# Side-chain swaps in a nanobody against a DUF465 protein

The surface this nanobody covers is mostly helical, with a short stretch of loop, and mixes hydrophobic side chains with charged ones. It belongs to our target, a DUF465 domain-containing protein from Pseudomonadota.

Target sequence: MRMNVDTDHPAANEPMPAQMRLSILKDRHRALDRELIDLQLQPLADQLHIRRLKREKLRLRDAIEFLKDEIVPDIDA

Starting nanobody: QVQLQESGGGLEQAGDSLRLSCAASGLTFSSYGMGWFRQAPGKEREFVAYILSDGSGTYYTNSVKGRFTISRDNAKNTVYLQMNSLKPEDTAVYYCARETDIFGLVRGRLTGYWGQGTQVTVSS

Predicted structure:
């Protein structure tokens, strides 16, 4: 772990825009969804692992919805 | 855990090209997007480029659009940054990074795994 990244800097010249961050979260959600589909095709898949992944998928959905709400709907790109 | 190793930095002249590489180990590389960031002397670290987990989307800061290209090879667990038409303002330490914290992404903070960095120096 590197300590040089823990500072929250609003002064970063071009921070990751909200639309980009939303795209990243959606990408993670799709990748996790695909992993769950693959695991559920296996009859002896580890059920504890599947539960952890389903929980992470819910956290991603919440984070995506939160970020969408922070992007004001009436502000057009 | 996850280890990231950047390579390919060096001294170049303005207008030259350079290709950076970042090798990743200890993770399911294809499940995560990857980014390049840079820090010039006396300045804060800034975003340069980002690529989605399957390569289907790429993003660039405005000052490098059309000159830099991010790519990845998931079979080799490697992400690349092709840097064309280098300018002296591109001089910086370049870092490869993987975002691992959902809360960090929501709040615009970058927390996660970083490499040691590779120096790129561009003289006029």
């Amino acid at each position: 772990m590197r300590m040089n990244v823990d500072t929250d800097h609003p002064a970063a010249n071009e921070p990751m825009p909200a639309q980009m961050r939303l795209s990243i979260l959606k990408d993670r959600h799709r990748a996790l969804d695909r992993e769950l589909i693959d695991l559920q095709l296996q009859p002896l898949a580890d059920q504890l692992h599947i539960r952890r992944l389903k929980r992470e998928k819910l956290r991603l959905r919440d984070a995506i919805e939160f970020l969408k709400d922070e992007i004001v709907p009436d502000i057009d790109a | 855990q996850v280890q990231l190793q950047e390579s390919g930095g060096g001294l170049e002249q303005a207008g030259d090209s350079l290709r950076l590489s970042c090798a990743a180990s200890g993770l399911t590389f294809s499940s995560y997007g990857m980014g390049w960031f840079r820090q010039a002397p006396g300045k804060e670290r800034e975003f340069v480029a980002y690529i989605l987990s399957d390569g289907s989307g790429t993003y660039y800061t405005n000052s490098v659009k059309g000159r830099f290209t991010i790519s990845r090879d998931n079979a080799k667990n490697t992400v690349y940054l092709q840097m064309n038409s280098l300018k002296p303002e591109d001089t910086a330490v370049y870092y490869c990074a993987r975002e691992t914290d959902i809360f960090g992404l929501v709040r615009g903070r970058l927390t996660g795994y970083w490499g040691q960095g590779t120096q790129v120096t561009v003289s006029s």

All structures and binding outcomes here are computed predictions, not measurements. Numbering is sequential along each chain and follows no antibody scheme. Each design makes one or two swaps in the template, meaning the best binder so far.

## Design 1: Y32Q and Y50L

Consider Y32Q with Y50L, which is predicted to worsen binding. In the template, Y32 in CDR1 rests against target R28, and Y50 in CDR2 covers target M20 and I24. The variant cannot be placed reliably. Lost aromatic surface may be the cause, though we cannot separate the swaps.

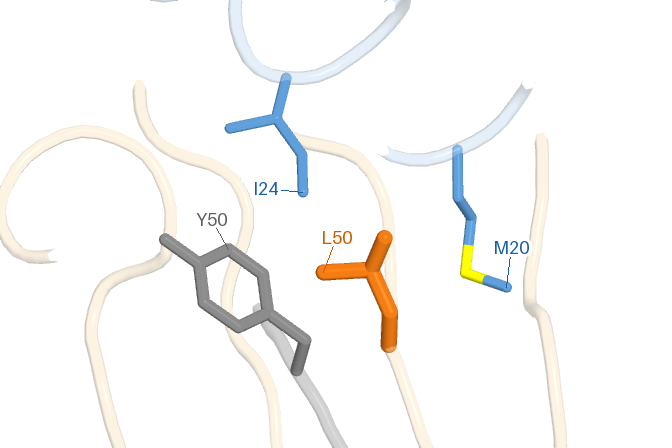
Y50L, with the old side chain in gray, the new one in orange, and target M20 and I24 in blue. Only one of the repeated predictions is pictured each time, with dashes for its possible hydrogen bonds; the description keeps to bonds found in a majority of the models.

## Design 2: E99G

The binder bearing E99G is predicted to perform like the template. The pose moves, but neither residue at this CDR3 position holds a steady target contact, so there is probably little to lose. After a tie, we keep the existing template.

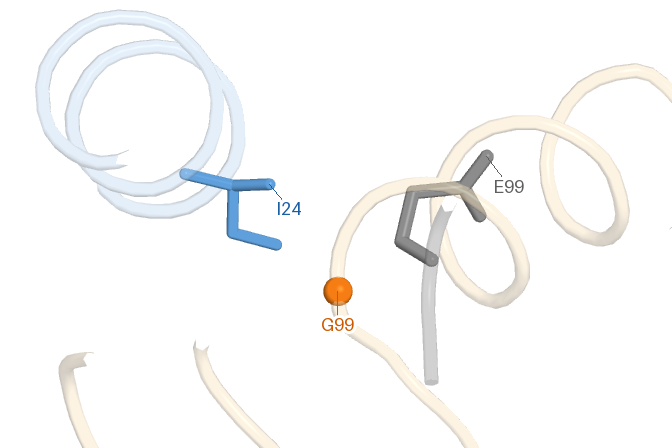
E99G near target I24, with the old binder laid onto the new pose.

## Design 3: S53V

So, S53V versus the template: the variant is expected to bind more weakly. S53 in CDR2 hydrogen-bonds to target D27 through both backbone and side chain. Valine has no hydroxyl to offer that carboxylate, which may explain why no dependable pose emerges.

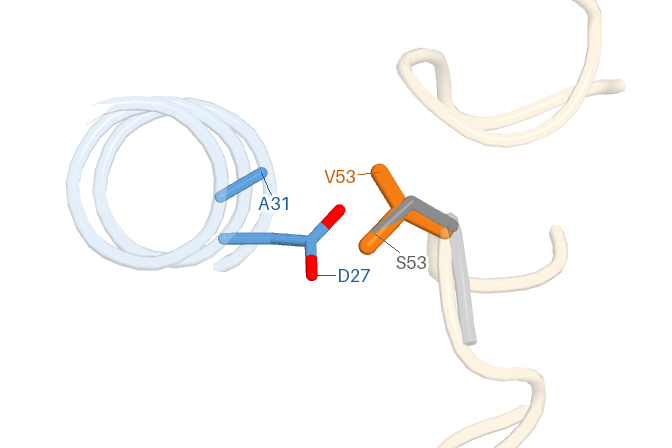
S53V near target D27 and A31, laid onto the earlier design's pose.

## Design 4: L110F

Consider L110F, which improves predicted binding. This CDR3 residue lies against target M16 before and after, while the pose shifts. An aromatic ring may fit methionine better, although the contacts alone do not explain the gain. L110F joins the template.

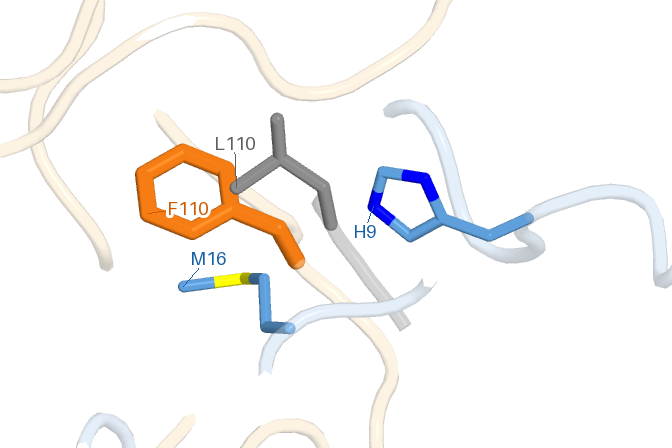
L110F with target H9 and M16.

## Design 5: S53K and F103D

The binder bearing S53K and F103D is predicted to underperform the template. S53 loses its hydrogen bonds to target D27, and F103 in CDR3 loses its packing against target R59 and A63. Neither replacement finds a steady partner. The binder shifts and makes other contacts, including a salt bridge from its E99 to target R28, but these apparently do not compensate.

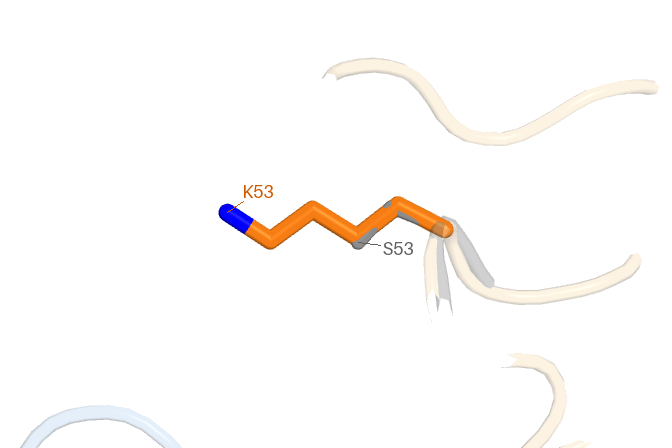
S53K, with the old binder laid onto the new pose and no target residue close enough to draw.

## Design 6: L52M

So, L52M versus the template: they are expected to bind about equally. Methionine preserves this CDR2 position's contacts with target I24 and D27 and also reaches S23, while binder S31 gains a hydrogen bond to target E35. Extra contacts need not make a better design, and we keep leucine.

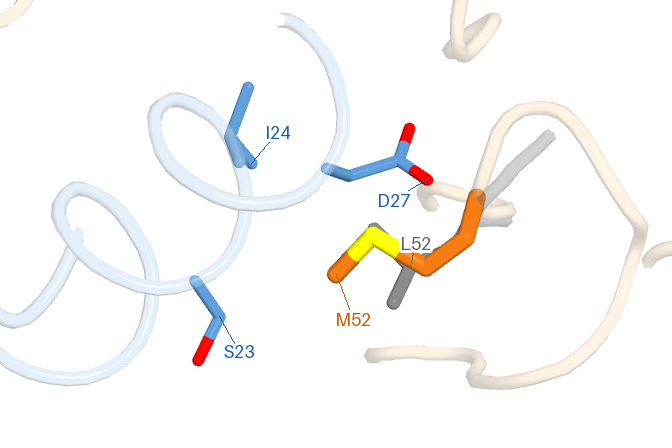
L52M with target S23, I24 and D27.

## Design 7: L105T and G108E

Consider L105T with G108E, both in CDR3, which greatly worsens predicted binding. L105 nestles against target I24 and L25 and makes a backbone hydrogen bond to target R21, which G108 only grazes. The variant has no convincing pose. Threonine may be too small and polar for this hydrophobic patch, but the glutamate could also contribute.

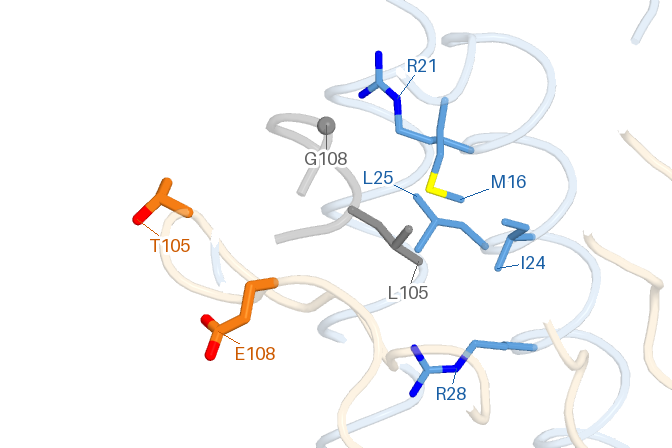
L105T and G108E near target M16, R21, I24, L25 and R28, laid onto the earlier design's pose.

## Design 8: S53I and L105E

The binder bearing S53I and L105E falls far below the template in predicted binding, and its placement is uncertain. One swap removes the hydroxyl that bonds to target D27. The other puts a charge where leucine meets target I24 and L25. Either could be costly.

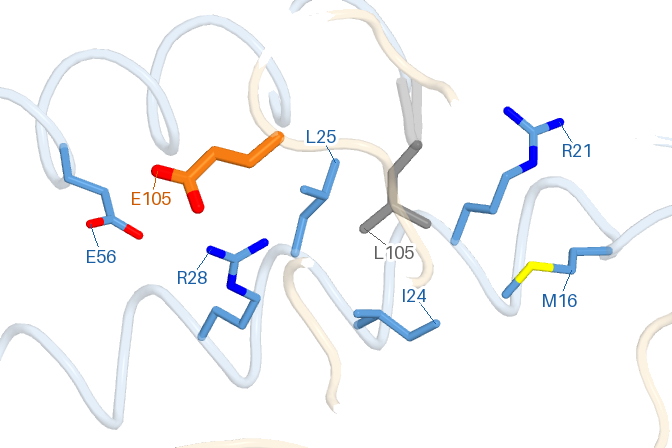
L105E near target M16, R21, I24, L25, R28 and E56, laid onto the earlier design's pose.

## Design 9: L52R and I102Q

So, L52R with I102Q versus the template: the variant is expected to bind far more weakly. L52 contacts target I24 and D27, and I102 in CDR3 contacts target L60. Both replacements are polar and plausibly disrupt hydrophobic packing, but there is no reliable pose to confirm this.

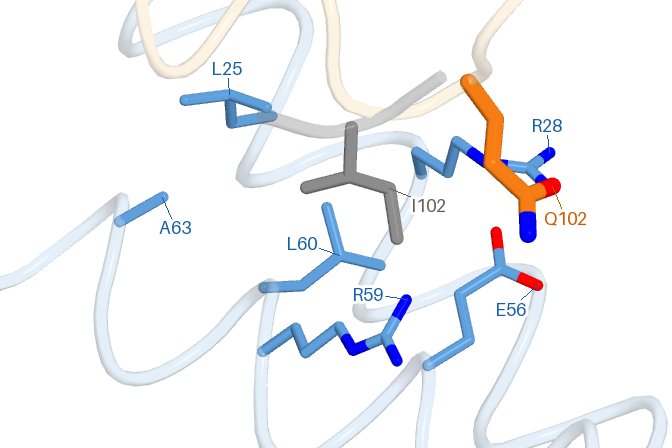
I102Q with target L25, R28, E56, R59, L60 and A63.

## Design 10: G104A and T111V

Consider G104A with T111V, both in CDR3, which improves predicted binding. Position 104 has no steady target contact before or after, and position 111 gives up a faint touch on target V5 and T7. In the shifted pose, binder I102 gains packing against target R59 and binder L105 against target R21, while binder T61 loses its hydrogen bond to target E14. The benefit may be indirect, through the shape of the loop. Both swaps join the template.

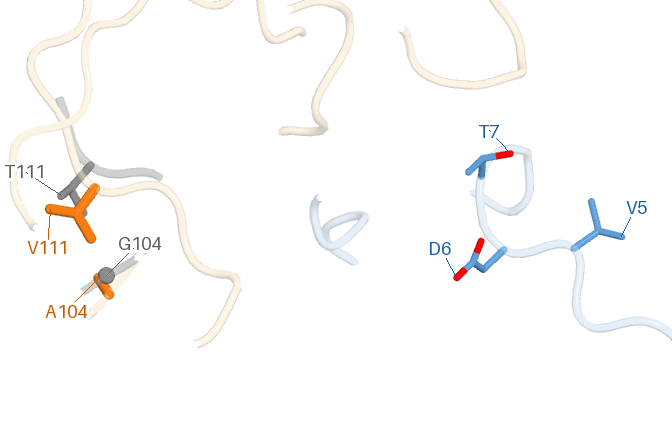
T111V and G104A with target V5, D6 and T7.

## Design 11: S53K and V106L

The binder bearing S53K and V106L is predicted to underperform the template by a wide margin. Lysine forfeits the hydrogen bonds to target D27 and sits near the likewise positive target R28. In CDR3, L106 still meets target A63 and F66, but the backbone hydrogen bond to target R21 disappears as the pose moves. Repulsion and lost hydrogen bonds may both matter.

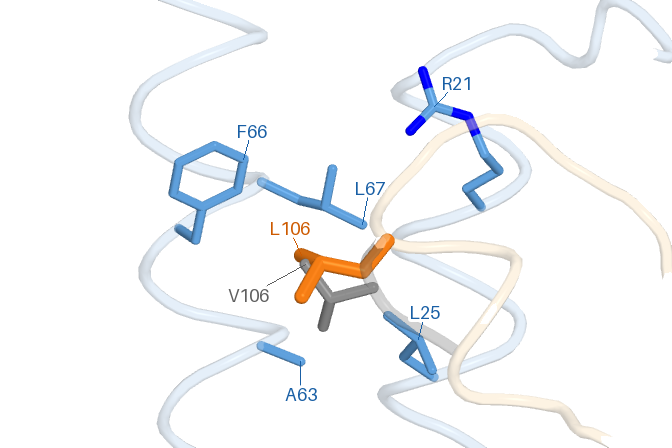
V106L with target R21, L25, A63, F66 and L67.

## Design 12: Y50L and I102V

So, Y50L with I102V versus the template: predicted binding is much weaker. The pose changes, and L50 keeps target I24 but loses M20. V102 keeps target L25 and L60 while trading R59 for R28. Both designs containing Y50L fare worse, suggesting that the ring is useful, though neither isolates that swap.

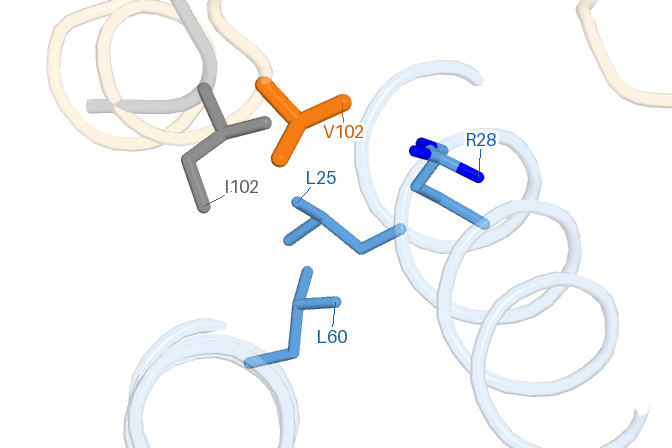
I102V near target L25, R28 and L60, with the old binder laid onto the new pose.

## Design 13: Y59F

Consider Y59F, which leaves predicted binding about the same. This CDR2 ring loses its hydrogen bond to target S23 but, in a shifted pose, lies against both S23 and its old target partner M20. The hydroxyl appears dispensable. The template is unchanged.

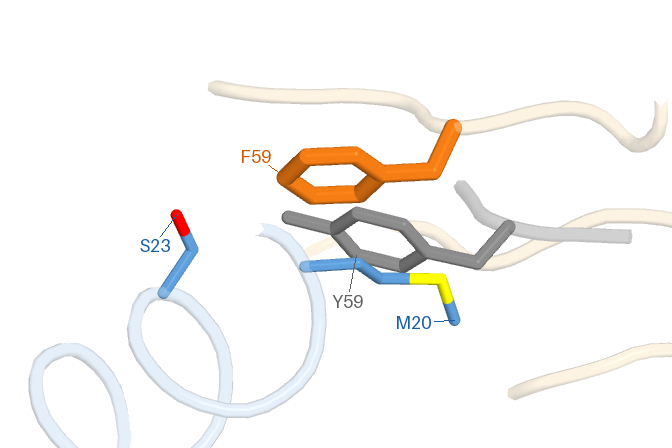
Y59F with target M20 and S23.

## Design 14: Y32F

The binder bearing Y32F matches the template in the predictions. Although the pose moves, either ring leans on target R28, so this hydroxyl also seems to add little. The swap is not carried forward.

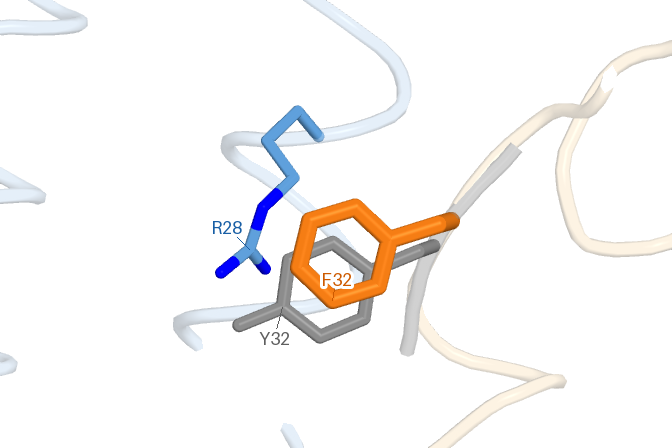
Y32F with target R28.

## Design 15: Y32D and I102P

So, Y32D with I102P versus the template: the variant is expected to bind more tightly. D32 only brushes target R28, though it brings a complementary charge. P102 retains target R59 and L60 but releases L25. As the pose adjusts, binder F103 gains target F66 and binder L52 loses target I24. Charge attraction or a proline-stiffened CDR3 could be responsible, and both swaps join the template.

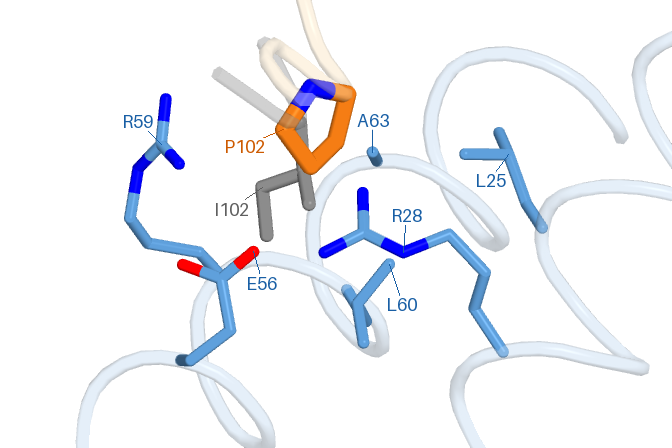
I102P with target L25, R28, E56, R59, L60 and A63.

## Design 16: E99F

Consider E99F, which improves predicted binding. In the current template, E99 lies against target R28 and forms a salt bridge with it. Phenylalanine gives up the bridge but touches target I24, L25, R28 and L60. Covering this largely hydrophobic patch, which glycine cannot do, probably explains the gain. It comes even though binder R98 now sits near the like charge of target R28 and binder F110 leaves target M16. E99F joins the template.

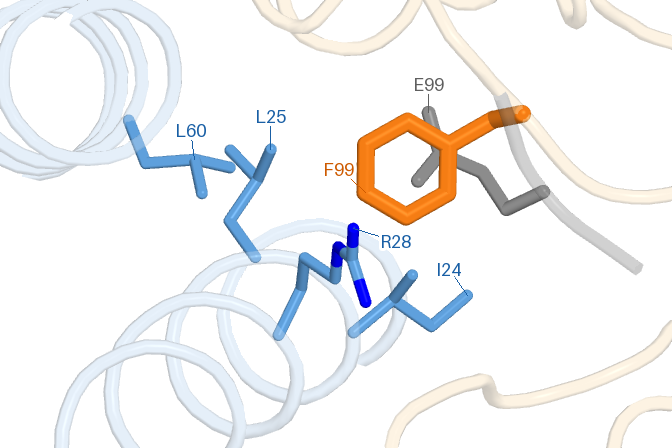
E99F with target I24, L25, R28 and L60.

## Design 17: R107H

The binder bearing R107H is predicted to perform like the template. Arginine at this CDR3 position only skims target R21, and histidine skims target R21 and F66. Such marginal contacts probably matter little, and we keep arginine.

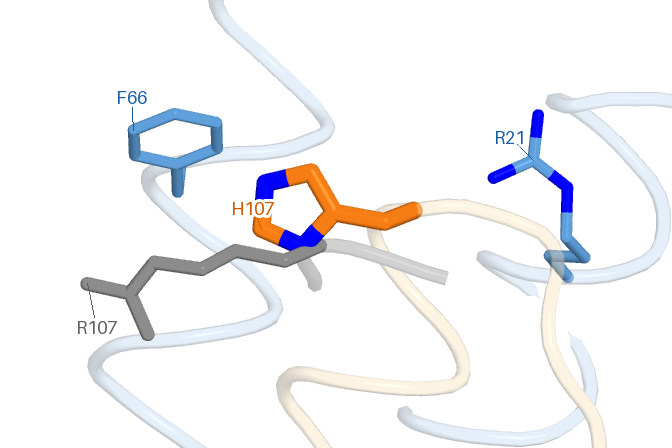
R107H with target R21 and F66.

## Design 18: R98T and L105E

So, R98T with L105E versus the template: the variant is expected to bind far more weakly. R98T removes a positive CDR3 charge near target R28, while L105E replaces the leucine lying against target R21, I24 and L25. No trustworthy pose results. The cost of burying a carboxylate is the likelier cause, but the effect of R98T alone is unknown.

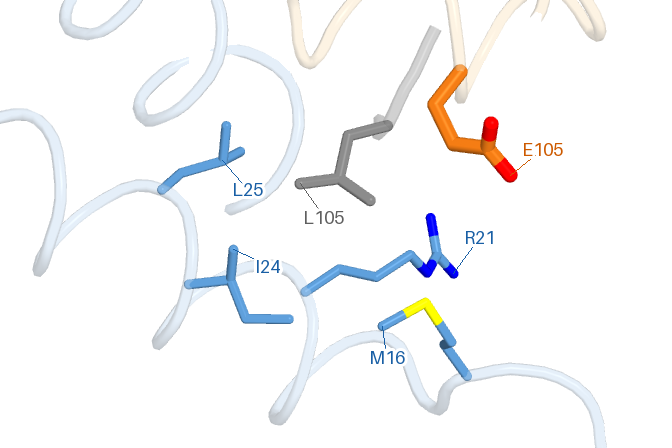
L105E near target M16, R21, I24 and L25, laid onto the earlier design's pose.

## The resulting nanobody

The best overall is design 16, which carries Y32D, E99F, I102P, G104A, L110F and T111V. Its predicted binding is far better than that of the starting nanobody, and its interface is modelled with confidence.

Final sequence: QVQLQESGGGLEQAGDSLRLSCAASGLTFSSDGMGWFRQAPGKEREFVAYILSDGSGTYYTNSVKGRFTISRDNAKNTVYLQMNSLKPEDTAVYYCARFTDPFALVRGRFVGYWGQGTQVTVSS

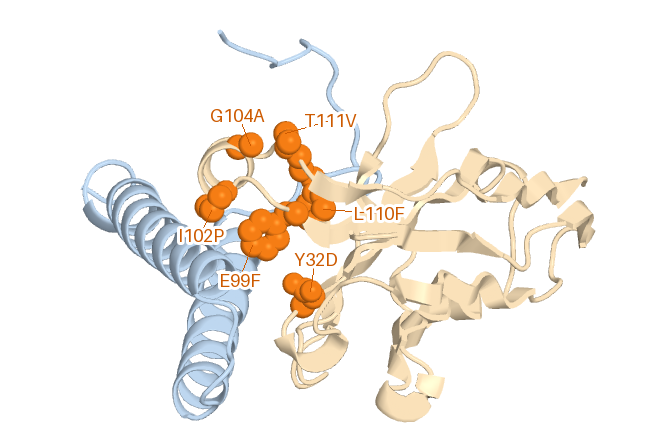
The whole final complex, with the target in pale blue, the binder in pale orange, and side chains that differ from the start as orange spheres.

## What this target wants from a binder

The predictions favor a hydrophobic CDR3 spread across the target's helices. Binder F99 and L105 cover target I24 and L25, binder P102 meets target R59 and L60, and binder F103 and V106 cover target A63 and F66. Backbone hydrogen bonds tie L105 and V106 to target R21. Single swaps support phenylalanine at binder positions 99 and 110, although F110 no longer packs against the target in the final pose.

Around this core, the models favor matched polar groups. Binder S53 hydrogen-bonds to target D27, and binder T28 and S31 to target E35. Binder D32 and D101 form salt bridges with target R28 and R59, respectively. Aromatic rings at binder positions 50 and 59 cover target I24 and M20, and the ring at 59 needs no hydroxyl.

The predictions argue against replacing binder S53, since every design that does so fares worse. They also discourage polar or charged residues at binder position 105 and leucine at position 50, though both lessons rest on paired swaps.